# Tuning a minibinder against a Corynebacterium YbjN domain

The target is a YbjN domain-containing protein from Corynebacterium.

Target sequence: MTQTFAPVDQERIETVLDEFDLKHFRGEDGTTRTAFPGLVVFFQIEDFGFKVSTRWLATARSAEDIQTLRLESNTLNQMMMRIRLHPVVRADGTAVLLIEAPFFTTVGVTDQQLRQMLNFYFSGIHHVAEQMRGHLPHIVDELEA

Starting binder: SESRAKWRVKFTLYKDEDGEPAAEIEIENLSGDDGEDDEEDLEEIERMAKLIAIAEIDDAAAQ

Predicted starting complex, target first:
């Protein structure tokens, strides 16, 4: 039996999303996008392979909440492989969270490897969201209200 | 039945009457077919696009 062993493109990603029963669309820049409650996900093809970026939709506005976001992000960054949390302070002084992972696939990957990469990433971002709800329930409650 | 619709979404950011950021969402079905399954899928795509628009609007407001 011959298996696909090839670089990753948006169409291969979209095929896996279909297998996961995840709705998705292309932005005008050609990126594939999907979402979960409180999480918006972007897939970008890069020279090294592909990158998945997720915006956690809660916003930290007080100095106390921003500090908690930064401290918990640092804790999770020390514990998690490949996935990195980037708190971003914006011009108005509020902060949001980006959750990103690169995947180095230019030599090729099988469909099974691609499925495992996306499962790993999706499990990781849901874990991050669960941990952040535990530490910052107020800002998650505001988003859901 | 086995065919999967492909979708493209365009977000256009603008300022509403109160000067607050807002987004227009344009959804295109790239498959060219239309049917009841497409309508159910369209509703789900709209929900996802609105979630992404929330992030776009929030980023615009924070500038």
């Amino acid at each position: 039996m011959t298996q696909t062993f090839a670089p990753v493109d948006q169409e291969r990603i979209e095929t896996v999303l279909d297998e996961f029963d995840l709705k998705h669309f292309r932005g005008e820049d050609g990126t594939t996008r999907t979402a979960f409650p409180g999480l918006v996900v972007f897939f970008q093809i890069e020279d090294f392979g592909f990158k998945v970026s997720t915006r956690w939709l809660a916003t930290a506005r007080s100095a106390e909440d921003i500090q908690t976001l930064r401290l918990e992000s640092n804790t999770l960054n020390q514990m998690m492989m490949r996935i990195r949390l980037h708190p971003v302070v914006r011009a108005d002084g509020t902060a949001v969270l980006l959750i990103e992972a690169p995947f180095f696939t230019t030599v090729g990957v099988t469909d099974q490897q691609l499925r495992q990469m996306l499962n790993f990433y999706f499990s990781g971002i849901h874990h991050v969201a669960e941990q952040m709800r535990g530490h910052l329930p107020h800002i998650v409650d505001e988003l859901e209200a | 039945s086995e065919s999967r619709a492909k979708w493209r979404v365009k977000f256009t950011l603008y300022k509403d009457e109160d000067g607050e950021p807002a987004a227009e969402i344009e959804i295109e079905n790239l498959s060219g077919d239309d049917g009841e399954d497409d309508e159910e899928d369209l509703e789900e795509i709209e929900r996802m696009a609105k979630l992404i628009a929330i992030a776009e609007i929030d980023d615009a407001a924070a500038q």

Every structure and binding outcome here comes from computation, and none has been measured.

## The helix tip and the binder's strand

Trial 1. Do the binder changes A61→G and A62→S undermine what the parent sequence, the best design so far, does well against the target?

Prediction: Yes, binding weakens. At the end of the binder's helix, A62 rests against target R90 and D92 and makes a backbone hydrogen bond with D92. S62 only grazes that loop region, and G61 loses a faint contact with target D92. Glycine and serine suit a helix less than alanine does, so the tip may be fraying. The starting design remains the parent.

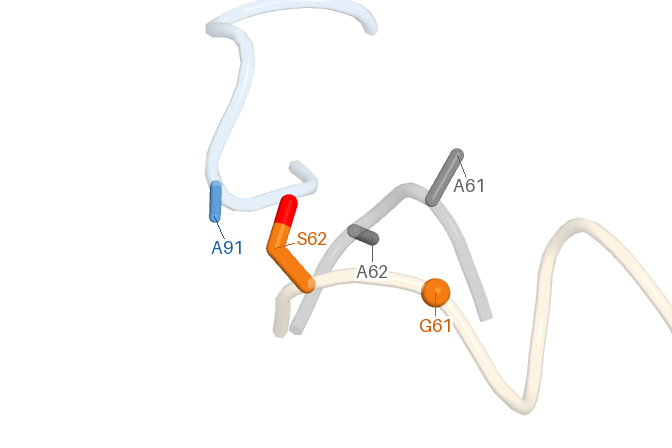
A61→G and A62→S near target A91, with the old binder laid onto the new pose, old side chains gray, new ones orange and target residues blue. In every panel, a dashed line is a polar contact in that particular model; a bond that most other predictions lack is treated as absent in the text.

Trial 2. True or false: A62→S alone strengthens binding.

Prediction: False; binding gets weaker. Serine keeps the contact with target R90 and the backbone hydrogen bond to D92, but no longer packs against D92. Salt bridges appearing elsewhere, to target E28 and R33, do not compensate. This spot seems to prefer alanine's plain methyl group, and A62 stays.

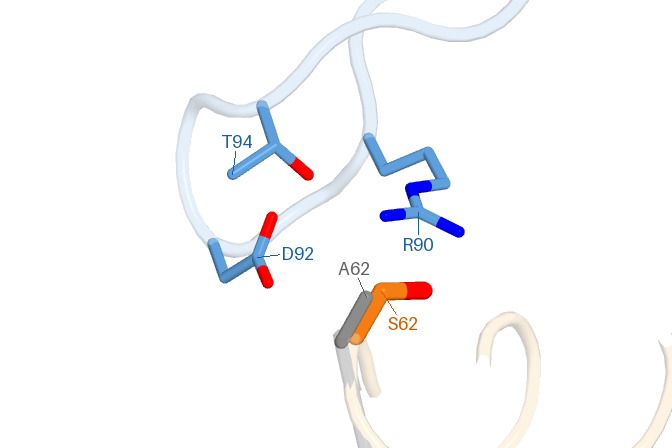
A62→S with target R90, D92 and T94.

Trial 3. Does binding survive R4→N and V9→I intact?

Prediction: No, it weakens sharply, and the binder cannot be placed reliably. In the parent, loop residue R4 lies against target D18, while strand residue V9 touches target F25 and hydrogen bonds to the R26 backbone. Losing a charge beside D18 or crowding the strand could each be responsible. Neither change is kept.

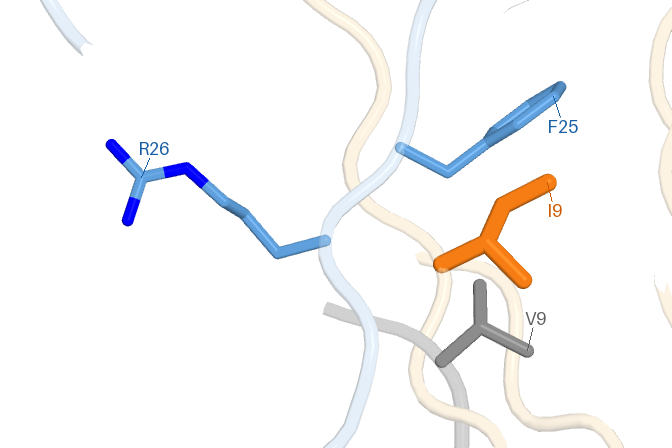
V9→I with target F25 and R26.

## Charged positions along the helix

Trial 4. Is E44→D a good idea or a bad idea for binding?

Prediction: Neither, really. Binding holds steady. This helix position sits against target K23 with either side chain. Aspartate is shorter but just as negative, which probably suffices beside a flexible lysine. With nothing gained, the parent keeps E44.

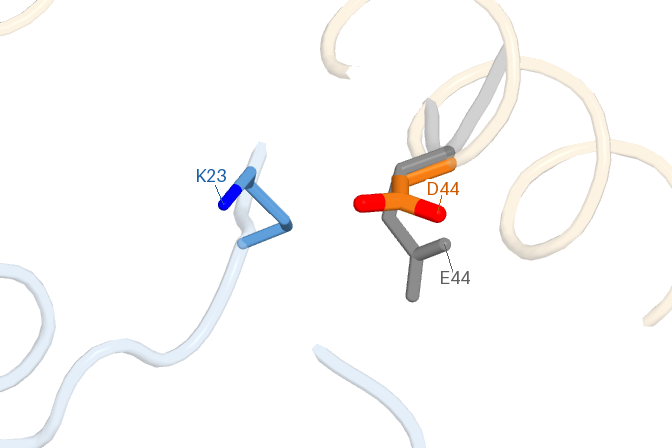
E44→D with target K23.

Trial 5. What verdict would you give D59→K?

Prediction: Strongly unfavourable; binding goes far down, and no dependable pose emerges. Binder D59 forms salt bridges with target R55 and R90. Lysine puts a positive charge in front of those arginines, most likely turning attraction into repulsion. D59 stays.

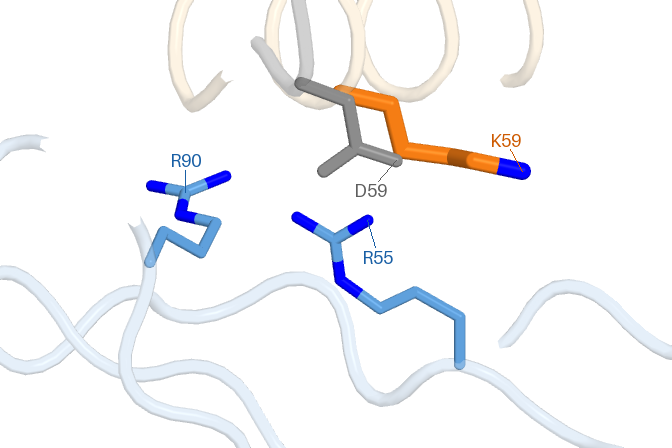
D59→K with target R55 and R90, the variant laid onto the earlier design's pose.

Trial 6. Should I expect D58→Y to leave binding intact, or change it?

Prediction: Change it, much for the worse, leaving the binder's position uncertain. Binder D58 pairs with target R55, R61 and R90 and hydrogen bonds to T59. Tyrosine is bulky and uncharged, so it cannot make those salt bridges and may not fit among the arginines. The change is dropped.

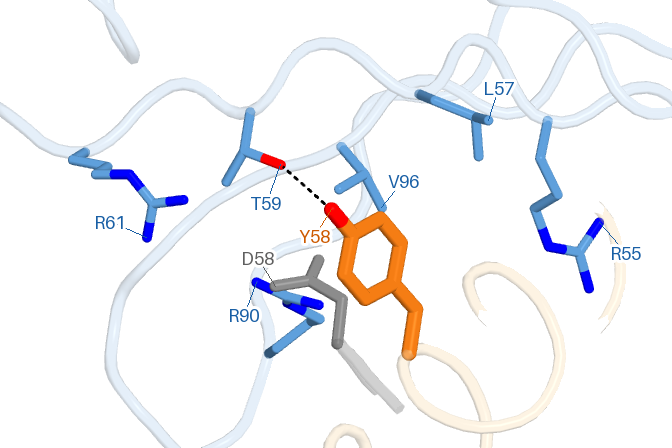
D58→Y with target R55, L57, T59, R61, R90 and V96.

## The helix face around target F25

Trial 7. Does A49→L undermine what the parent sequence already does well?

Prediction: Yes, binding declines. Both alanine and leucine touch target F25, but with leucine the binder shifts. Binder I45 gains contact with target K23 and F25, while binder W7 comes off F25 and K6 loses its salt bridge to target E11. The larger side chain appears to pry the arrangement out of place, so A49 stays.

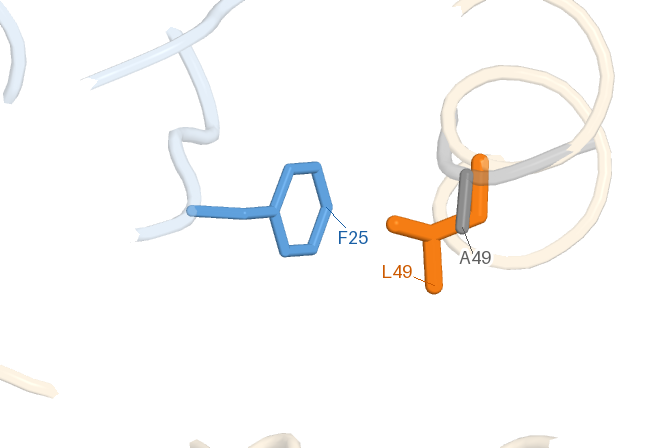
A49→L with target F25.

Trial 8. True or false: M48→I together with A55→V strengthens binding.

Prediction: True, binding improves. I48 retains methionine's contacts with target K23, F25, T34 and A35, and binder I45 takes over the one with H24. Like the alanine before it, V55 lies against target R55. Compact, branched side chains may fit more snugly here, though neither change can be credited alone.

The gain comes even as binder D58 lets go of target T59 and R61, and binder K6 of target E11. Both changes enter the parent sequence.

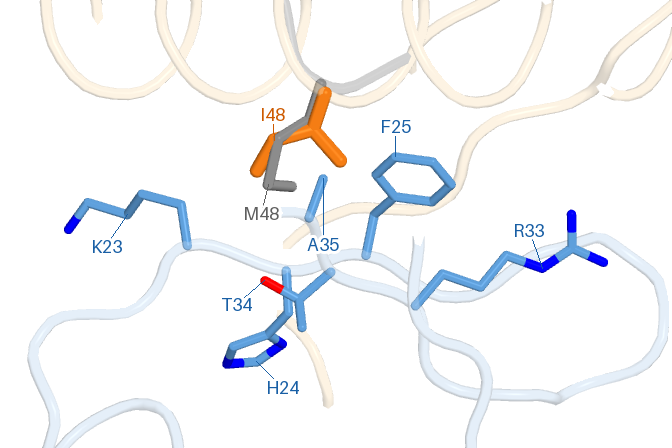
M48→I with target K23, H24, F25, R33, T34 and A35.

Trial 9. Does binding survive A49→E intact?

Prediction: No, it falls steeply, with no trustworthy pose. Glutamate brings extra length and a charge to the place where alanine meets the ring of target F25. Taken with the leucine result, this suggests a tight space that also resists burying a charge. A49 is retained.

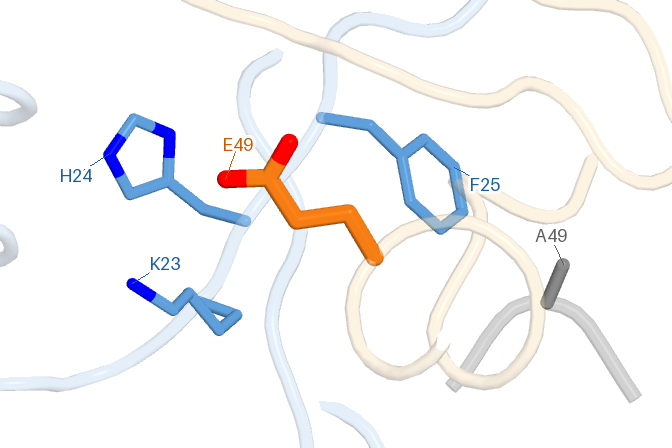
A49→E with target K23, H24 and F25, the variant laid onto the earlier design's pose.

Trial 10. I48→Q plus D58→E: good idea or bad idea?

Prediction: A very bad idea; binding drops a long way. Polar Q48 still touches target F25 and A35 but loses K23 and T34. E58 keeps the salt bridges to target R55 and R90, yet binder D59 and A62 part from R90, and A62 loses its hydrogen bond to target D92. Poorer packing at 48 or a longer acid displacing the helix tip could explain it. Both changes are discarded.

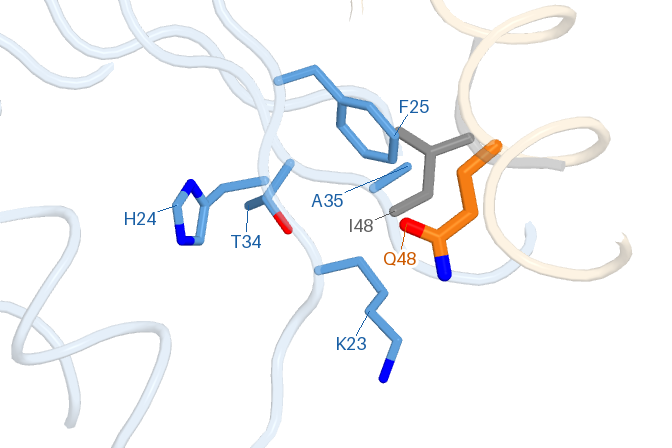
I48→Q with target K23, H24, F25, T34 and A35.

## The helix from rim to centre

Trial 11. What verdict would you give D41→E?

Prediction: Neutral; binding is flat. Binder D41 makes a salt bridge with target K23, whereas glutamate simply leans on that lysine. Water competes for exposed ion pairs, which may be why losing this one costs so little. The parent keeps D41.

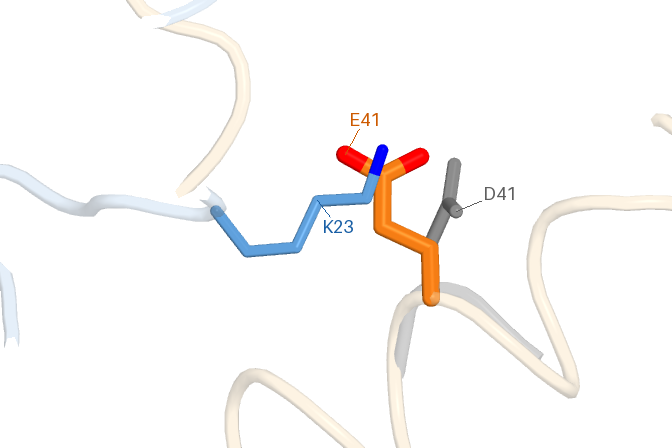
D41→E with target K23.

Trial 12. Should I expect I48→L and V55→R to leave binding intact, or change it?

Prediction: Leave it intact. L48 covers the same patch as isoleucine and adds target H24. The binder's new R55 reaches target V40 and F42, but also brings its positive charge close to the target's own R55. Meanwhile, binder I52 loses touch with target F42. Gains and losses may cancel, and neither change is adopted.

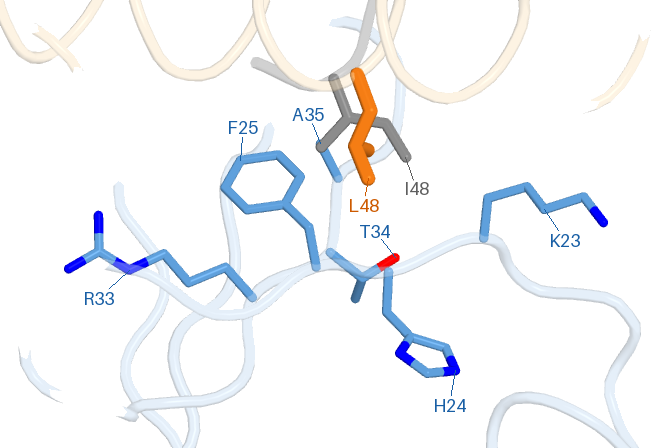
I48→L with target K23, H24, F25, R33, T34 and A35.

Trial 13. Does R47→H undermine the parent sequence's hold on the target?

Prediction: No, it keeps pace. Neither arginine nor histidine at this helix position makes lasting contact with the target, so the swap presumably has little to disturb. R47 stays.

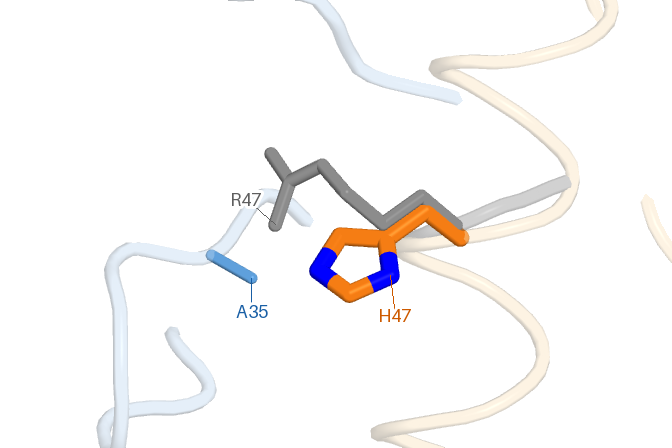
R47→H with target A35.

Trial 14. True or false: I52→F strengthens binding.

Prediction: True, binding improves. In the parent, I52 touches target F25, R33, V40 and F42. Phenylalanine keeps all but F42, and binder D58 regains its salt bridge with target R61. Since F52 finds no new partner, the benefit may lie in fit: a broad, flat ring suits an aromatic neighbour, a valine and the long stem of an arginine. F52 joins I48 and V55 in the parent sequence.

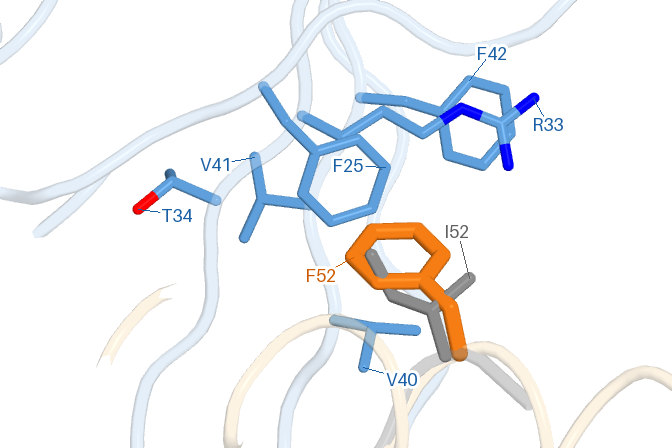
I52→F with target F25, R33, T34, V40, V41 and F42.

## Loops, strand and helix together

Trial 15. Does binding survive S3→T and D41→E intact?

Prediction: Yes, intact. Binder loop position 3 has no persistent target contact as serine or threonine. E41 again trades the salt bridge with target K23 for simple contact, and binder F52 picks up target T34 without evident benefit. The parent is unchanged.

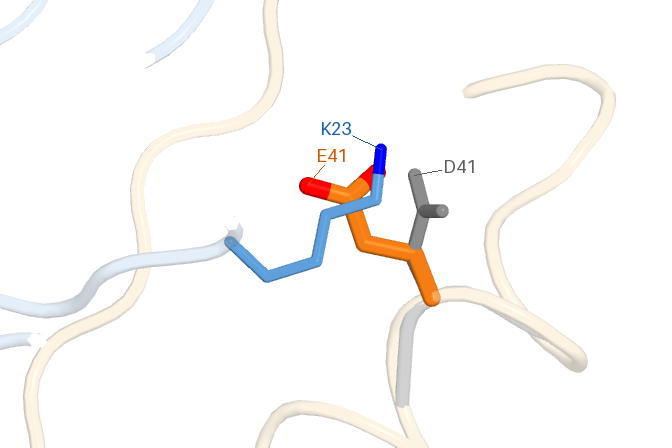
D41→E with target K23.

Trial 16. What about S3→T with D18→N, both on the binder: good idea or bad idea?

Prediction: Neither; binding stays about level. Both positions are in loops, and neither settles against the target before or after. Binder F52 again reaches target T34. Modest swaps away from the contact surface seem to matter little, and these are not carried forward.

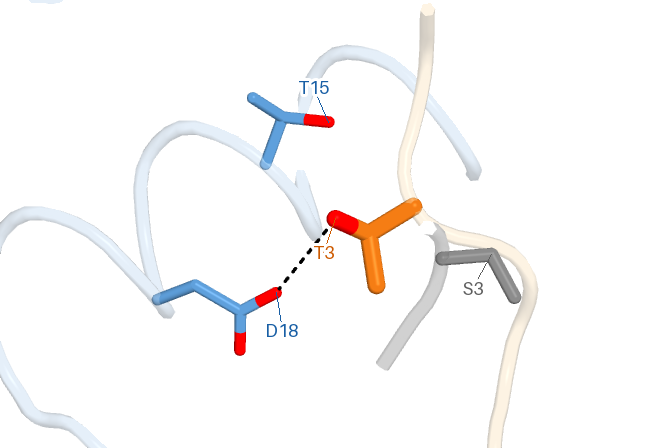
S3→T with target T15 and D18.

Trial 17. What verdict would you give R8→D with F52→Q?

Prediction: Very unfavourable; binding goes down heavily. On the binder's strand, R8 only brushes target R26 and G27, and D8 brushes just R26. Q52 keeps the ring's neighbours, adds target F42, and hydrogen bonds to R33 and the backbone of T34 and V41.

Those extra bonds may not repay the cost of stripping water from an amide and removing the ring. The charge reversal at 8 could also contribute. Both changes are rejected.

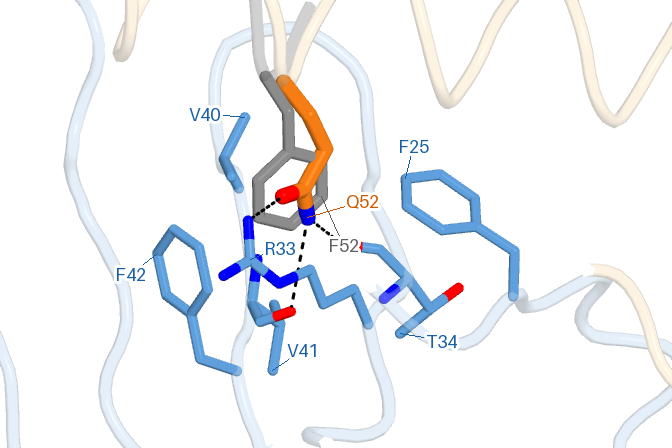
F52→Q with target F25, R33, T34, V40, V41 and F42.

Trial 18. Should I expect E44→Q and A49→E to leave binding intact, or change it?

Prediction: Change it, drastically for the worse, with no convincing pose. Q44 removes a negative charge beside target K23, and E49 again puts an acid where alanine meets target F25. A49→E alone did similar damage in an earlier parent, making it the likely cause and masking any effect of Q44. Neither is kept.

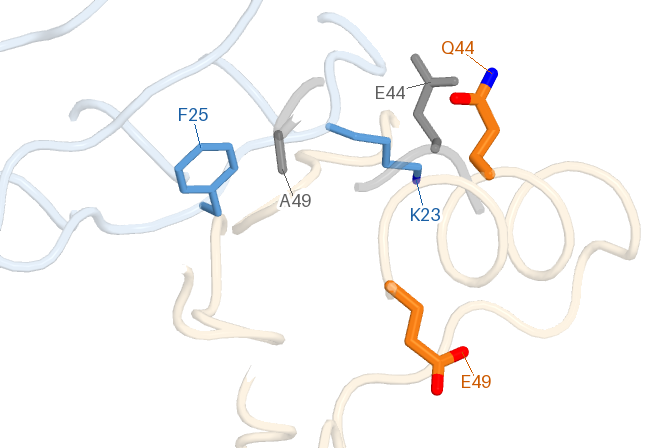
E44→Q and A49→E with target K23 and F25, the variant laid onto the earlier design's pose.

Trial 19. Do W7→I and I45→M undermine what the parent sequence does well?

Prediction: Yes, severely. On the strand, I7 preserves the contact with target F25 and the backbone hydrogen bond to R26, though with a much smaller side chain. On the helix, I45 touches target K23, H24 and F25, but M45 reaches only K23. Both changes plausibly thin the packing around F25, and their shares cannot be separated. The parent stands.

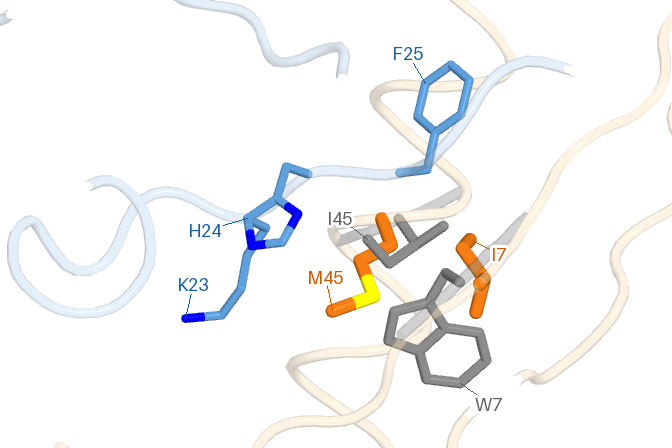
W7→I and I45→M with target K23, H24 and F25.

## What this target wants

The best design is the one from trial 14, carrying M48→I, I52→F and A55→V. It is predicted to bind far better than the starting design, with a confidently modelled interface.

Final binder: SESRAKWRVKFTLYKDEDGEPAAEIEIENLSGDDGEDDEEDLEEIERIAKLFAIVEIDDAAAQ

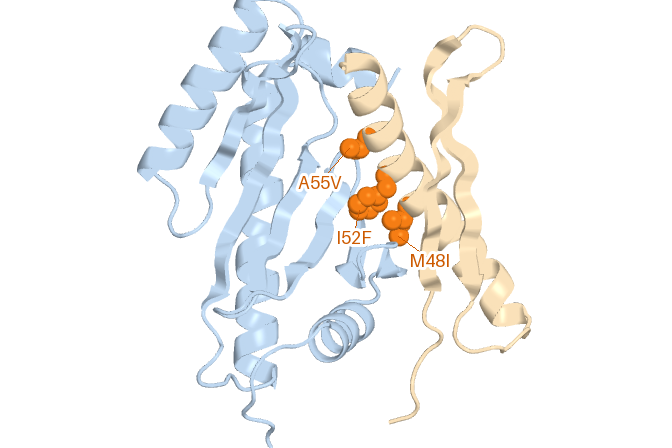
The whole final complex, with the target pale blue, the binder pale orange and side chains that differ from the start as orange spheres.

The predictions favor a nonpolar cradle around target F25, built from binder W7, V9, F11, I45, I48, A49 and F52, with the strand's backbone bonded to target R26. Position 49 does best as a small alanine, and 52 as an aromatic ring. The best design pairs isoleucine at 48 with valine at 55, although leucine and arginine together do about as well.

The predictions also favor aspartates at binder positions 58 and 59, facing target R55, R61 and R90, and alanine at 62 beside target R90 and D92. Near target K23, either acid serves at binder positions 41 and 44, and positions 3, 18 and 47 tolerate the swaps tried.

The changes to avoid, by these predictions, are bulk or charge at 49, tyrosine at 58, a positive charge at 59 and serine at 62. Glutamine at 48 or 52 and the changes at 7, 9 and 45 also deserve caution, though each was tested only alongside another change.